Sequence variants of a nanobody against a Knr4/Smi1-like domain-containing protein

The target is a Knr4/Smi1-like domain-containing protein from Pseudomonadota.

Target sequence: MPSIPNEYINYVRTKGAFEGLTRDETEPGYVALWPLEELTKNNADIEIEMYAPGFVAFGGNGGGEVLAFDATGAVFMLPLIGMESKYATRIAEDFKELTTRFEI

Starting nanobody, numbered sequentially along the chain: EVQLVESGGGLVKPGGSLRLSCAASGFPFSLYSMAWFRQAPGKEREFVSAITTADSTYYADSVKGRFTISRDNAKNSLYLQMNSLRAEDTAVYYCARVIKWDLRRLELTVDYWGQGTLVTVSS

Folding the sequences together gives this model.
């Protein structure tokens, strides 16, 4: 699994694991970030190393998709049902861009 | 292999309370939003309440203030506490796994339903 970007770690430590809507109906529409202590367990539970190698999940959209980083720190959505790397869809250049969409 | 099994339904007088449970198995429960729906005889199934993976809760207007949804991820269980029950709450209540939603519009797509548990509110 890729490393979790420092900007994710810093965000969750300082602002908490954001949960809420994204503004202007931007993707993903709803975000629930995972607390840092849950990352390892949640990635193991979805078996991401088996089904979507090259990704590490960090959150969900609440509706059957996870949010994941690739090795470059770009943000993708992956389906929980029938997960494969080929179904990953890039939704943001990095975590910082994704956070600009959060409705705080 | 996915299973959702509701329990806790029964007969109750108006103003009474019931607590519904849904035991989930066959999937990583904590990673899915879950919902309760209900269906009265001769009516379409309607949304009652939903809870996100981060424990945020949503309610139909008709049940706000009376019903409380909760989950226990350690027990793979979803709950609905129903207080101040009314005759119009009489319905079969269904546990549901949510796979798509628009929380602003409360539009949910469900891929698995339980078999339901009957709640009857009558004098």

Every structure and outcome below reflects a computed view of the interface, not a laboratory measurement.

The first variant changes binder threonine 52 to methionine in CDR2, where the threonine lies against target Tyr30 and hydrogen-bonds to it. The predicted consequence is roughly preserved binding. Met52 keeps the packing without the hydrogen bond, which suggests that the bond is dispensable, and binder Arg104 loses contact with target Leu21. The starting sequence remains the working design.

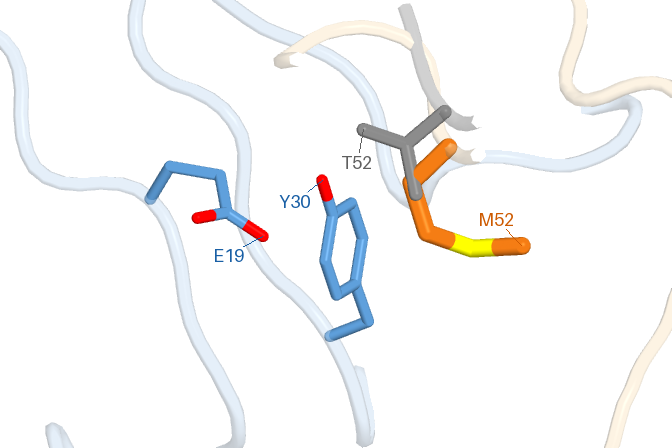
Threonine 52 to methionine, with the old side chain in gray, the new one in orange and target Glu19 and Tyr30 in blue. These views use one predicted model apiece and draw its polar contacts as dashes; a bond that most other predictions lack is treated as absent in the text.

Alanine 54 to leucine enlarges a CDR2 residue that rests on target Glu19. The prediction flags a loss of affinity, and the mutation is dropped. The binder can no longer be placed reliably, perhaps because a branched side chain does not fit where a methyl group did.

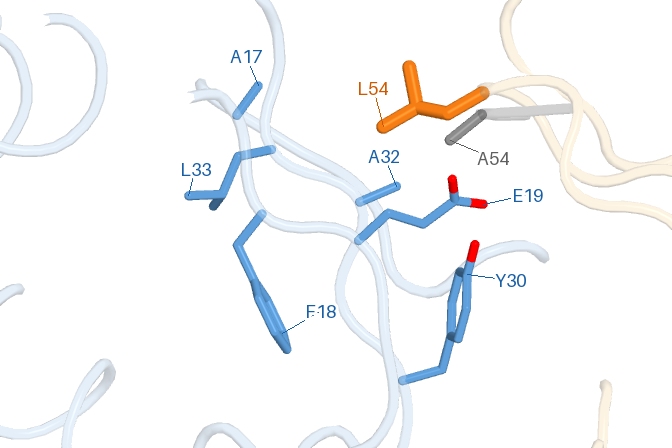
Alanine 54 to leucine, near target Glu19, Tyr30 and Ala32.

Alanine 54 to threonine puts a smaller, polar substitute at the same contact with target Glu19. If the binder takes on this mutation, its engagement is expected to be impaired. No dependable binding geometry emerges. Since polar and nonpolar replacements both fare worse, size is the likelier problem, and alanine stays.

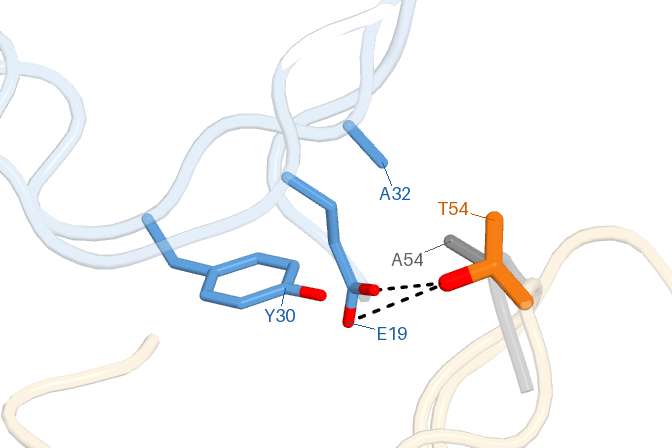
Alanine 54 to threonine, near target Glu19, Tyr30 and Ala32.

Serine 56 to tyrosine replaces a CDR2 residue that hydrogen-bonds to target Glu19. The mutation seems to diminish predicted affinity and is set aside. The modelled complex is uncertain, but tyrosine plausibly holds its hydroxyl too far out to reach the carboxylate as serine does.

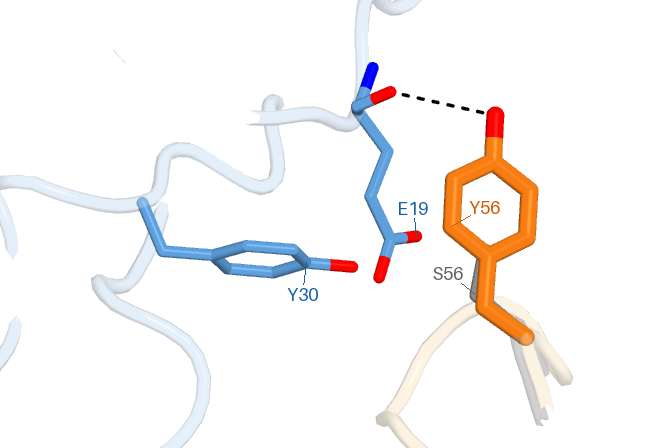
Serine 56 to tyrosine, beside target Glu19 and Tyr30.

Tyrosine 32 to tryptophan alters a CDR1 residue that leans on target Leu80. The computed result is stronger binding, and this variant becomes the working design. Trp32 keeps that contact and also covers target Gly63, Gly64 and Ile81. The broader ring probably suits a surface made of exposed glycine backbone and aliphatic side chains.

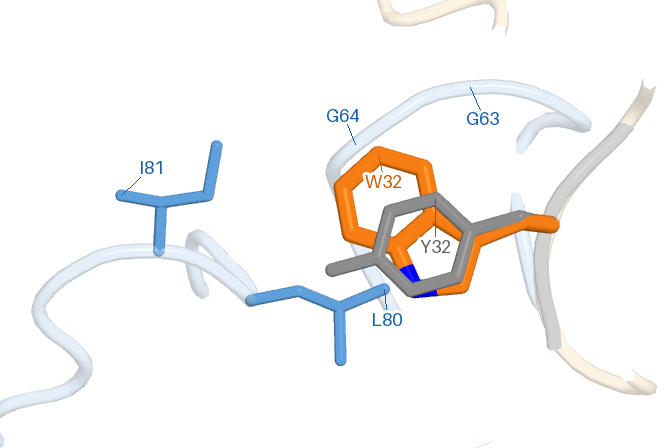
Tyrosine 32 to tryptophan, with target Gly63, Gly64, Leu80 and Ile81.

Serine 56 to asparagine exchanges the hydroxyl bonded to target Glu19 for an amide. A loss of affinity is predicted, so serine is retained. Asn56 bonds to target Tyr30 instead, while binder Thr52 picks up a hydrogen bond to Glu19. The rearranged network apparently does not make up for the direct link from position 56 to the glutamate.

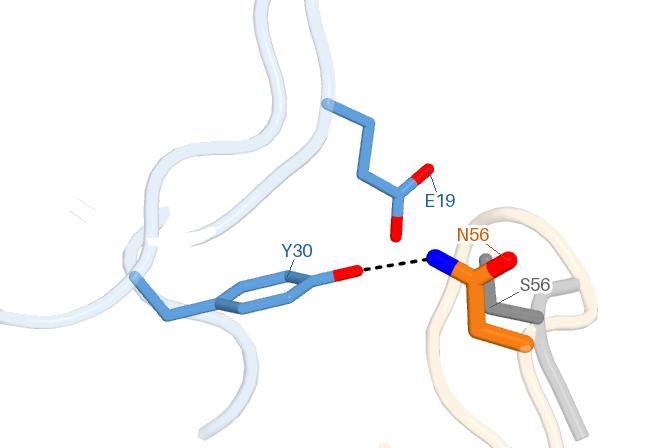
Serine 56 to asparagine, beside target Glu19 and Tyr30.

Leucine 31 to phenylalanine changes a CDR1 residue seated against target Trp34 and Asn42. With this mutation, modelled engagement is about the same. Phe31 moves to target Ile46 and Leu80 and forms a backbone hydrogen bond with Gly64, while binder Ser33 and Thr53 gain contacts with target Gly62. Losses in CDR3, at target Tyr30 and Thr22, may cancel these gains. Leucine is kept.

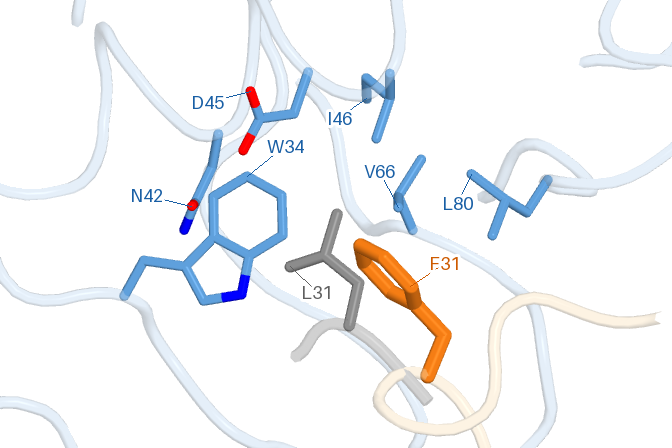
Leucine 31 to phenylalanine, among target Trp34, Asn42, Ile46 and Leu80.

Threonine 52 to isoleucine removes the hydroxyl from the binder residue that touches and bonds to target Tyr30. This appears to leave predicted affinity intact, and the working design is unchanged. Like methionine, isoleucine maintains the packing, which again seems sufficient. Nearby, binder Thr53 takes over from Ala54 against target Glu19, and binder Ser56 gains a hydrogen bond to Tyr30.

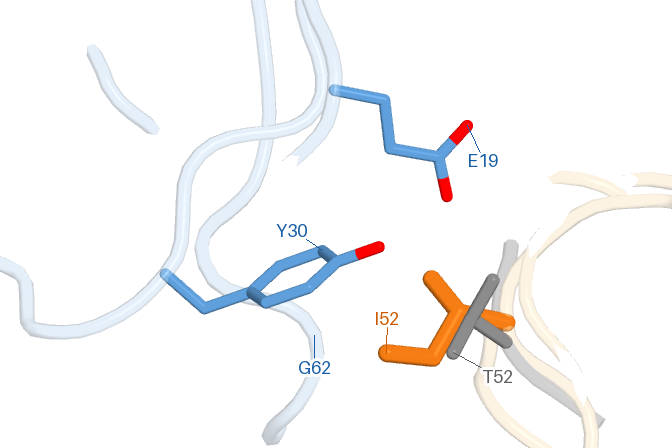
Threonine 52 to isoleucine, with target Glu19, Tyr30 and Gly62.

Valine 98 to tyrosine affects a CDR3 residue that only grazes target Gly63 and Gly64. The predicted consequence is greatly weakened binding, and the variant is discarded. No reliable arrangement of the two chains is found. The large ring may crowd the target's glycine loop or distort CDR3 itself.

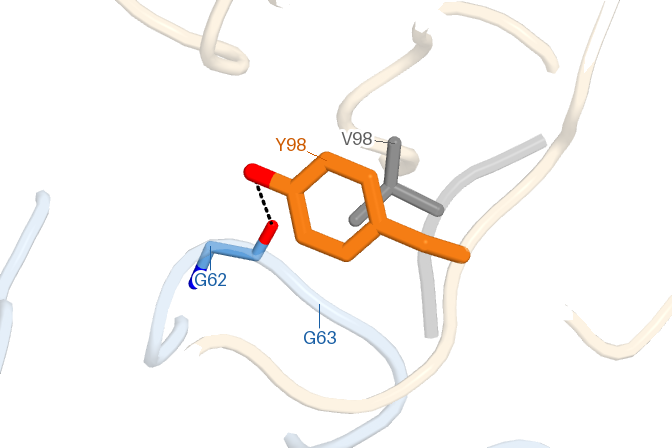
Valine 98 to tyrosine, near target Gly62 and Gly63.

Threonine 52 to arginine brings a charge to the binder's contact with target Tyr30. The calculation signals a large loss of affinity and leaves the binder's position unresolved, so threonine stays. Given that methionine and isoleucine are tolerated, the bulky, charged guanidinium group is probably hard to accommodate, even with target Glu19 nearby.

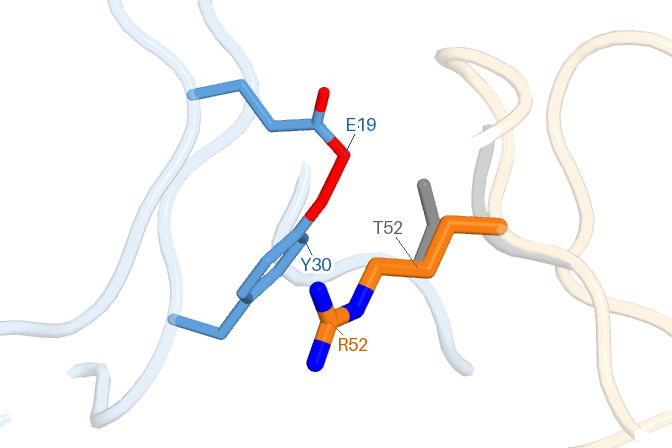
Threonine 52 to arginine, beside target Glu19 and Tyr30.

Leucine 103 to valine shortens a CDR3 side chain that sits on the target strand residues Leu21 and Tyr30. Once the binder carries it, engagement is predicted to be greatly enhanced, and the mutation joins Trp32 in the working design. Val103 touches the same residues, so the contacts do not explain the gain. A more compact, less flexible side chain may simply settle there with less strain.

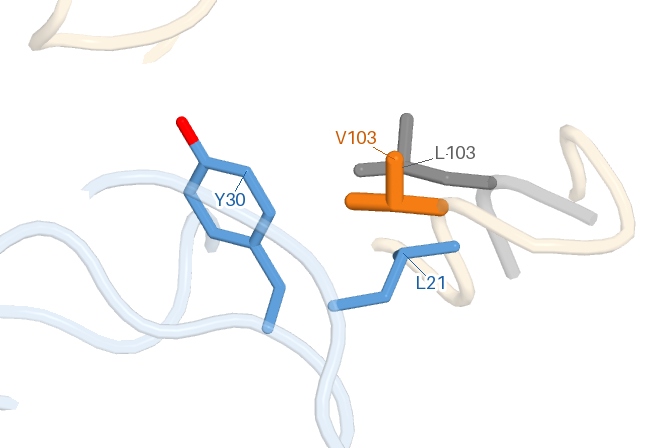
Leucine 103 to valine, against target Leu21 and Tyr30.

The next variant combines arginine 97 to glutamine with arginine 104 to lysine, both in CDR3. Arg97 only brushes target Ile81, whereas Arg104 touches target Leu21, hydrogen-bonds to the Thr22 backbone and forms salt bridges with Asp24 and Glu103. The pair seems to diminish computed affinity sharply and is rejected. The complex is poorly defined. Lysine may be unable to bridge several partners as arginine does, but the change at position 97 could also be responsible.

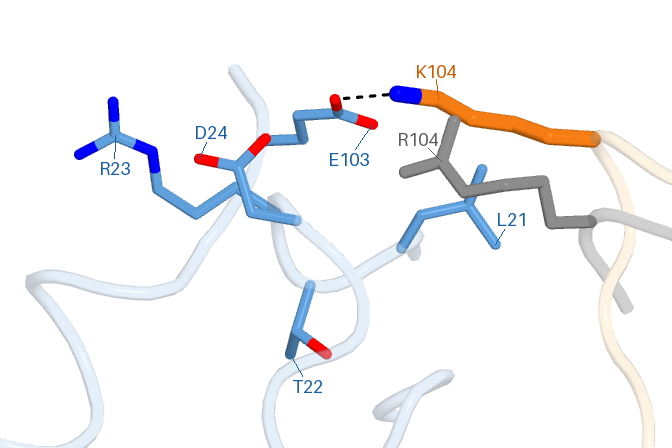
Arginine 104 to lysine, with target Leu21, Thr22, Asp24 and Glu103.

Serine 56 to histidine is paired with isoleucine 99 to serine in CDR3. Ser56 bonds to target Glu19, and Ile99 shares a backbone hydrogen bond with target Gly64. The net result is little change in predicted binding, and neither is adopted. His56 keeps the Glu19 bond and adds packing against target Tyr30, while Ser99 loses its backbone bond. Binder Trp101 gains one with target Gly63, but binder Arg104 loses its salt bridge to Glu103. These and other shifts may offset one another.

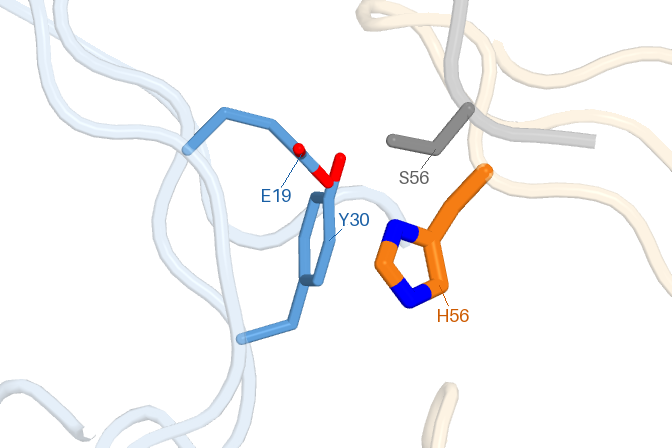
Serine 56 to histidine, beside target Glu19 and Tyr30.

Serine 30 to histidine in CDR1 and aspartate 55 to glycine in CDR2 change residues that have no persistent target contact. The prediction indicates a gain in affinity, and both enter the working design. His30 hydrogen-bonds to Asn42 and Asp45 on a target helix, while Gly55 makes no lasting contact. The new bonds are a plausible cause, although removing a negative charge near target Glu19 or relaxing the CDR2 turn could also help, and neither mutation is tested alone.

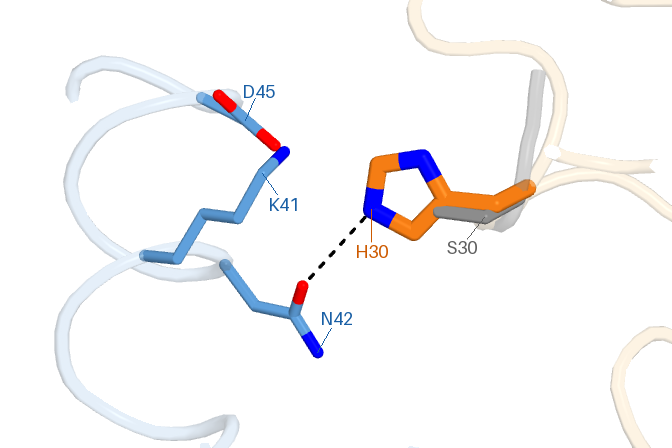
Serine 30 to histidine, with target Lys41, Asn42 and Asp45.

Arginine 104 to aspartate reverses the charge of a binder residue that now engages the target's Thr22 backbone, Asp24 and Glu103. If the binder takes on this change, its engagement is expected to be severely impaired, so arginine is retained. Asp104 holds no stable contact, and neighboring Arg105 loses its salt bridge to target Asp24. Repulsion from this acidic patch is the likely reason.

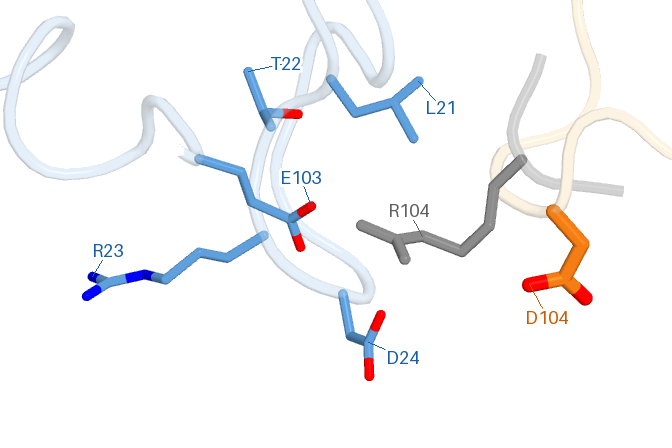
Arginine 104 to aspartate, with target Thr22, Asp24 and Glu103.

Isoleucine 99 to histidine alters the binder residue whose backbone pairs with target Gly64. It appears to lower modelled affinity and is not carried forward. The backbone bond persists and binder Asp111 gains contact with target Ile81, so the contacts offer no clear explanation. Isoleucine may better support the shape of CDR3.

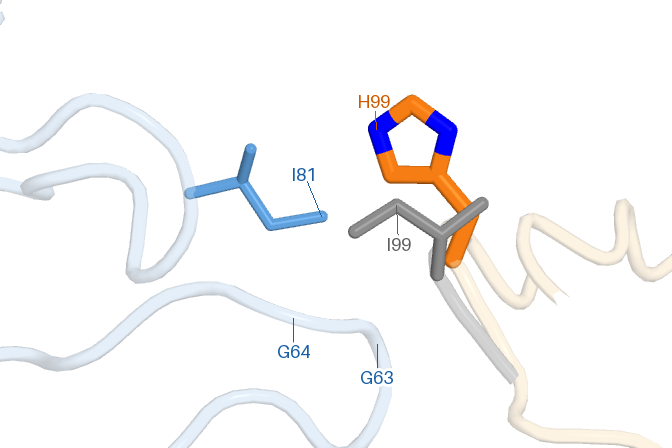
Isoleucine 99 to histidine, near target Gly63, Gly64 and Ile81.

Alanine 54 to isoleucine and arginine 104 to threonine together alter the CDR2 contact with target Glu19 and the CDR3 contacts with target Thr22, Asp24 and Glu103. The computed consequence is much weaker binding, and both are dropped. No trustworthy placement is obtained. Crowding at position 54 and lost salt bridges at position 104 would each fit earlier variants, but their effects cannot be separated.

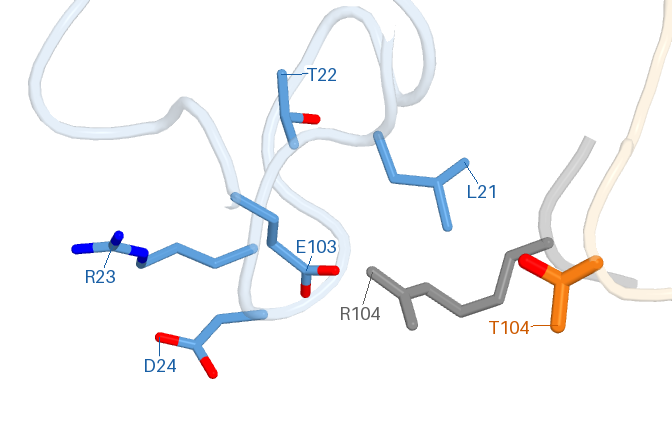
Arginine 104 to threonine, with target Thr22, Asp24 and Glu103.

Arginine 104 to methionine offers the same three target residues, Thr22, Asp24 and Glu103, a long but uncharged side chain. The prediction flags a large loss of affinity, and the working design stands. Met104 only skims target Glu25, and binder Trp32, Ile99 and Trp101 lose contacts with the target's glycine loop. Length alone seems insufficient, and the arginine's polar bonds may steady the wider interface.

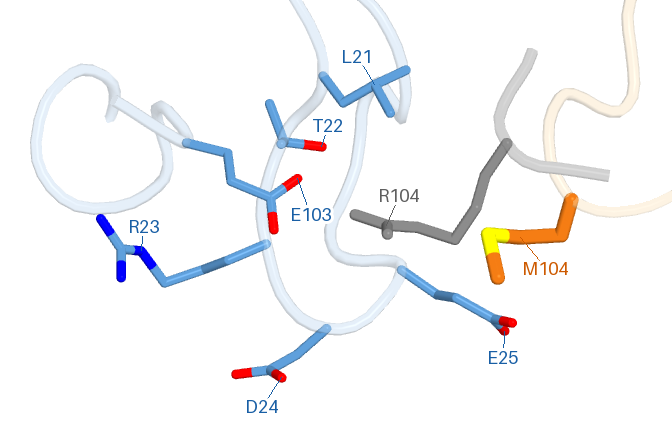
Arginine 104 to methionine, with target Thr22, Asp24, Glu25 and Glu103.

Tryptophan 101 to tyrosine is combined with aspartate 111 to arginine in CDR3. Trp101 lies over target Gly62, and Asp111 makes marginal contact with target Ile81. With both mutations, engagement is predicted to be severely impaired, and neither is kept. The binding geometry is too uncertain to interpret. The smaller ring may cover the glycine less well, or the charge reversal may disturb the base of CDR3.

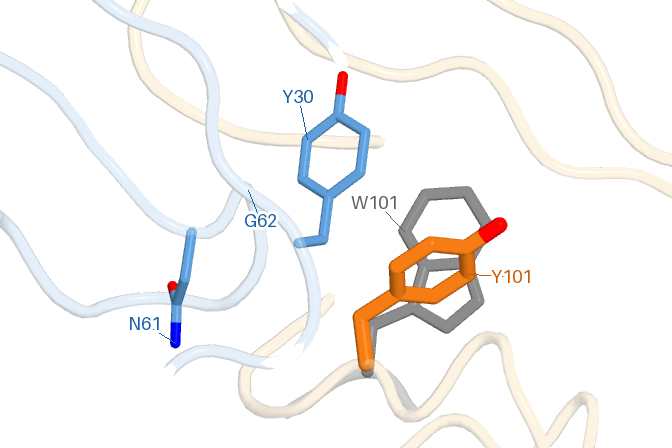
Tryptophan 101 to tyrosine, near target Tyr30, Asn61 and Gly62.

The best design overall carries serine 30 to histidine, tyrosine 32 to tryptophan, aspartate 55 to glycine and leucine 103 to valine. Its interface is modelled with confidence, and it is predicted to bind far better than the starting nanobody.

Final sequence: EVQLVESGGGLVKPGGSLRLSCAASGFPFHLWSMAWFRQAPGKEREFVSAITTAGSTYYADSVKGRFTISRDNAKNSLYLQMNSLRAEDTAVYYCARVIKWDVRRLELTVDYWGQGTLVTVSS

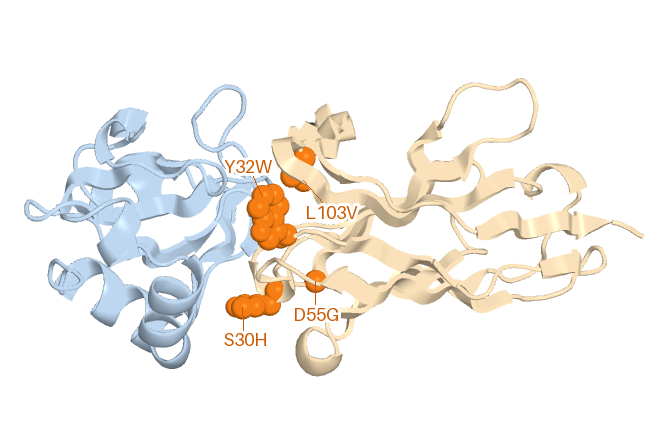
The final complex, with the target in pale blue, the binder in pale orange and side chains that differ from the start as orange spheres.

Against this target, the predictions favor a CDR3 that presents positive charge to the acidic loop residues. Binder Arg104 bridges target Asp24 and Glu103 and bonds to the Thr22 backbone, while binder Arg105 pairs with Asp24 and Glu25. Every variant that replaces Arg104 fares far worse. Valine is preferred to leucine at binder position 103, over target Leu21 and Tyr30. The target's glycine loop is held by binder Ser33, Trp101 and the Ile99 backbone, together with a broad tryptophan ring at position 32 that extends to target Leu80 and Ile81.

Elsewhere on the binder, the predictions favor a small alanine at position 54 and a side chain at position 56 that can hydrogen-bond to target Glu19. Position 52 accepts threonine, methionine or isoleucine against target Tyr30, and position 31 accepts leucine or phenylalanine. His30, which reaches the target helix, is favored in combination with Gly55. The changes to avoid are added bulk at positions 54 and 98, arginine at 52, tyrosine or asparagine at 56, histidine at 99, tyrosine at 101 together with arginine at 111, and loss of the arginine at 104.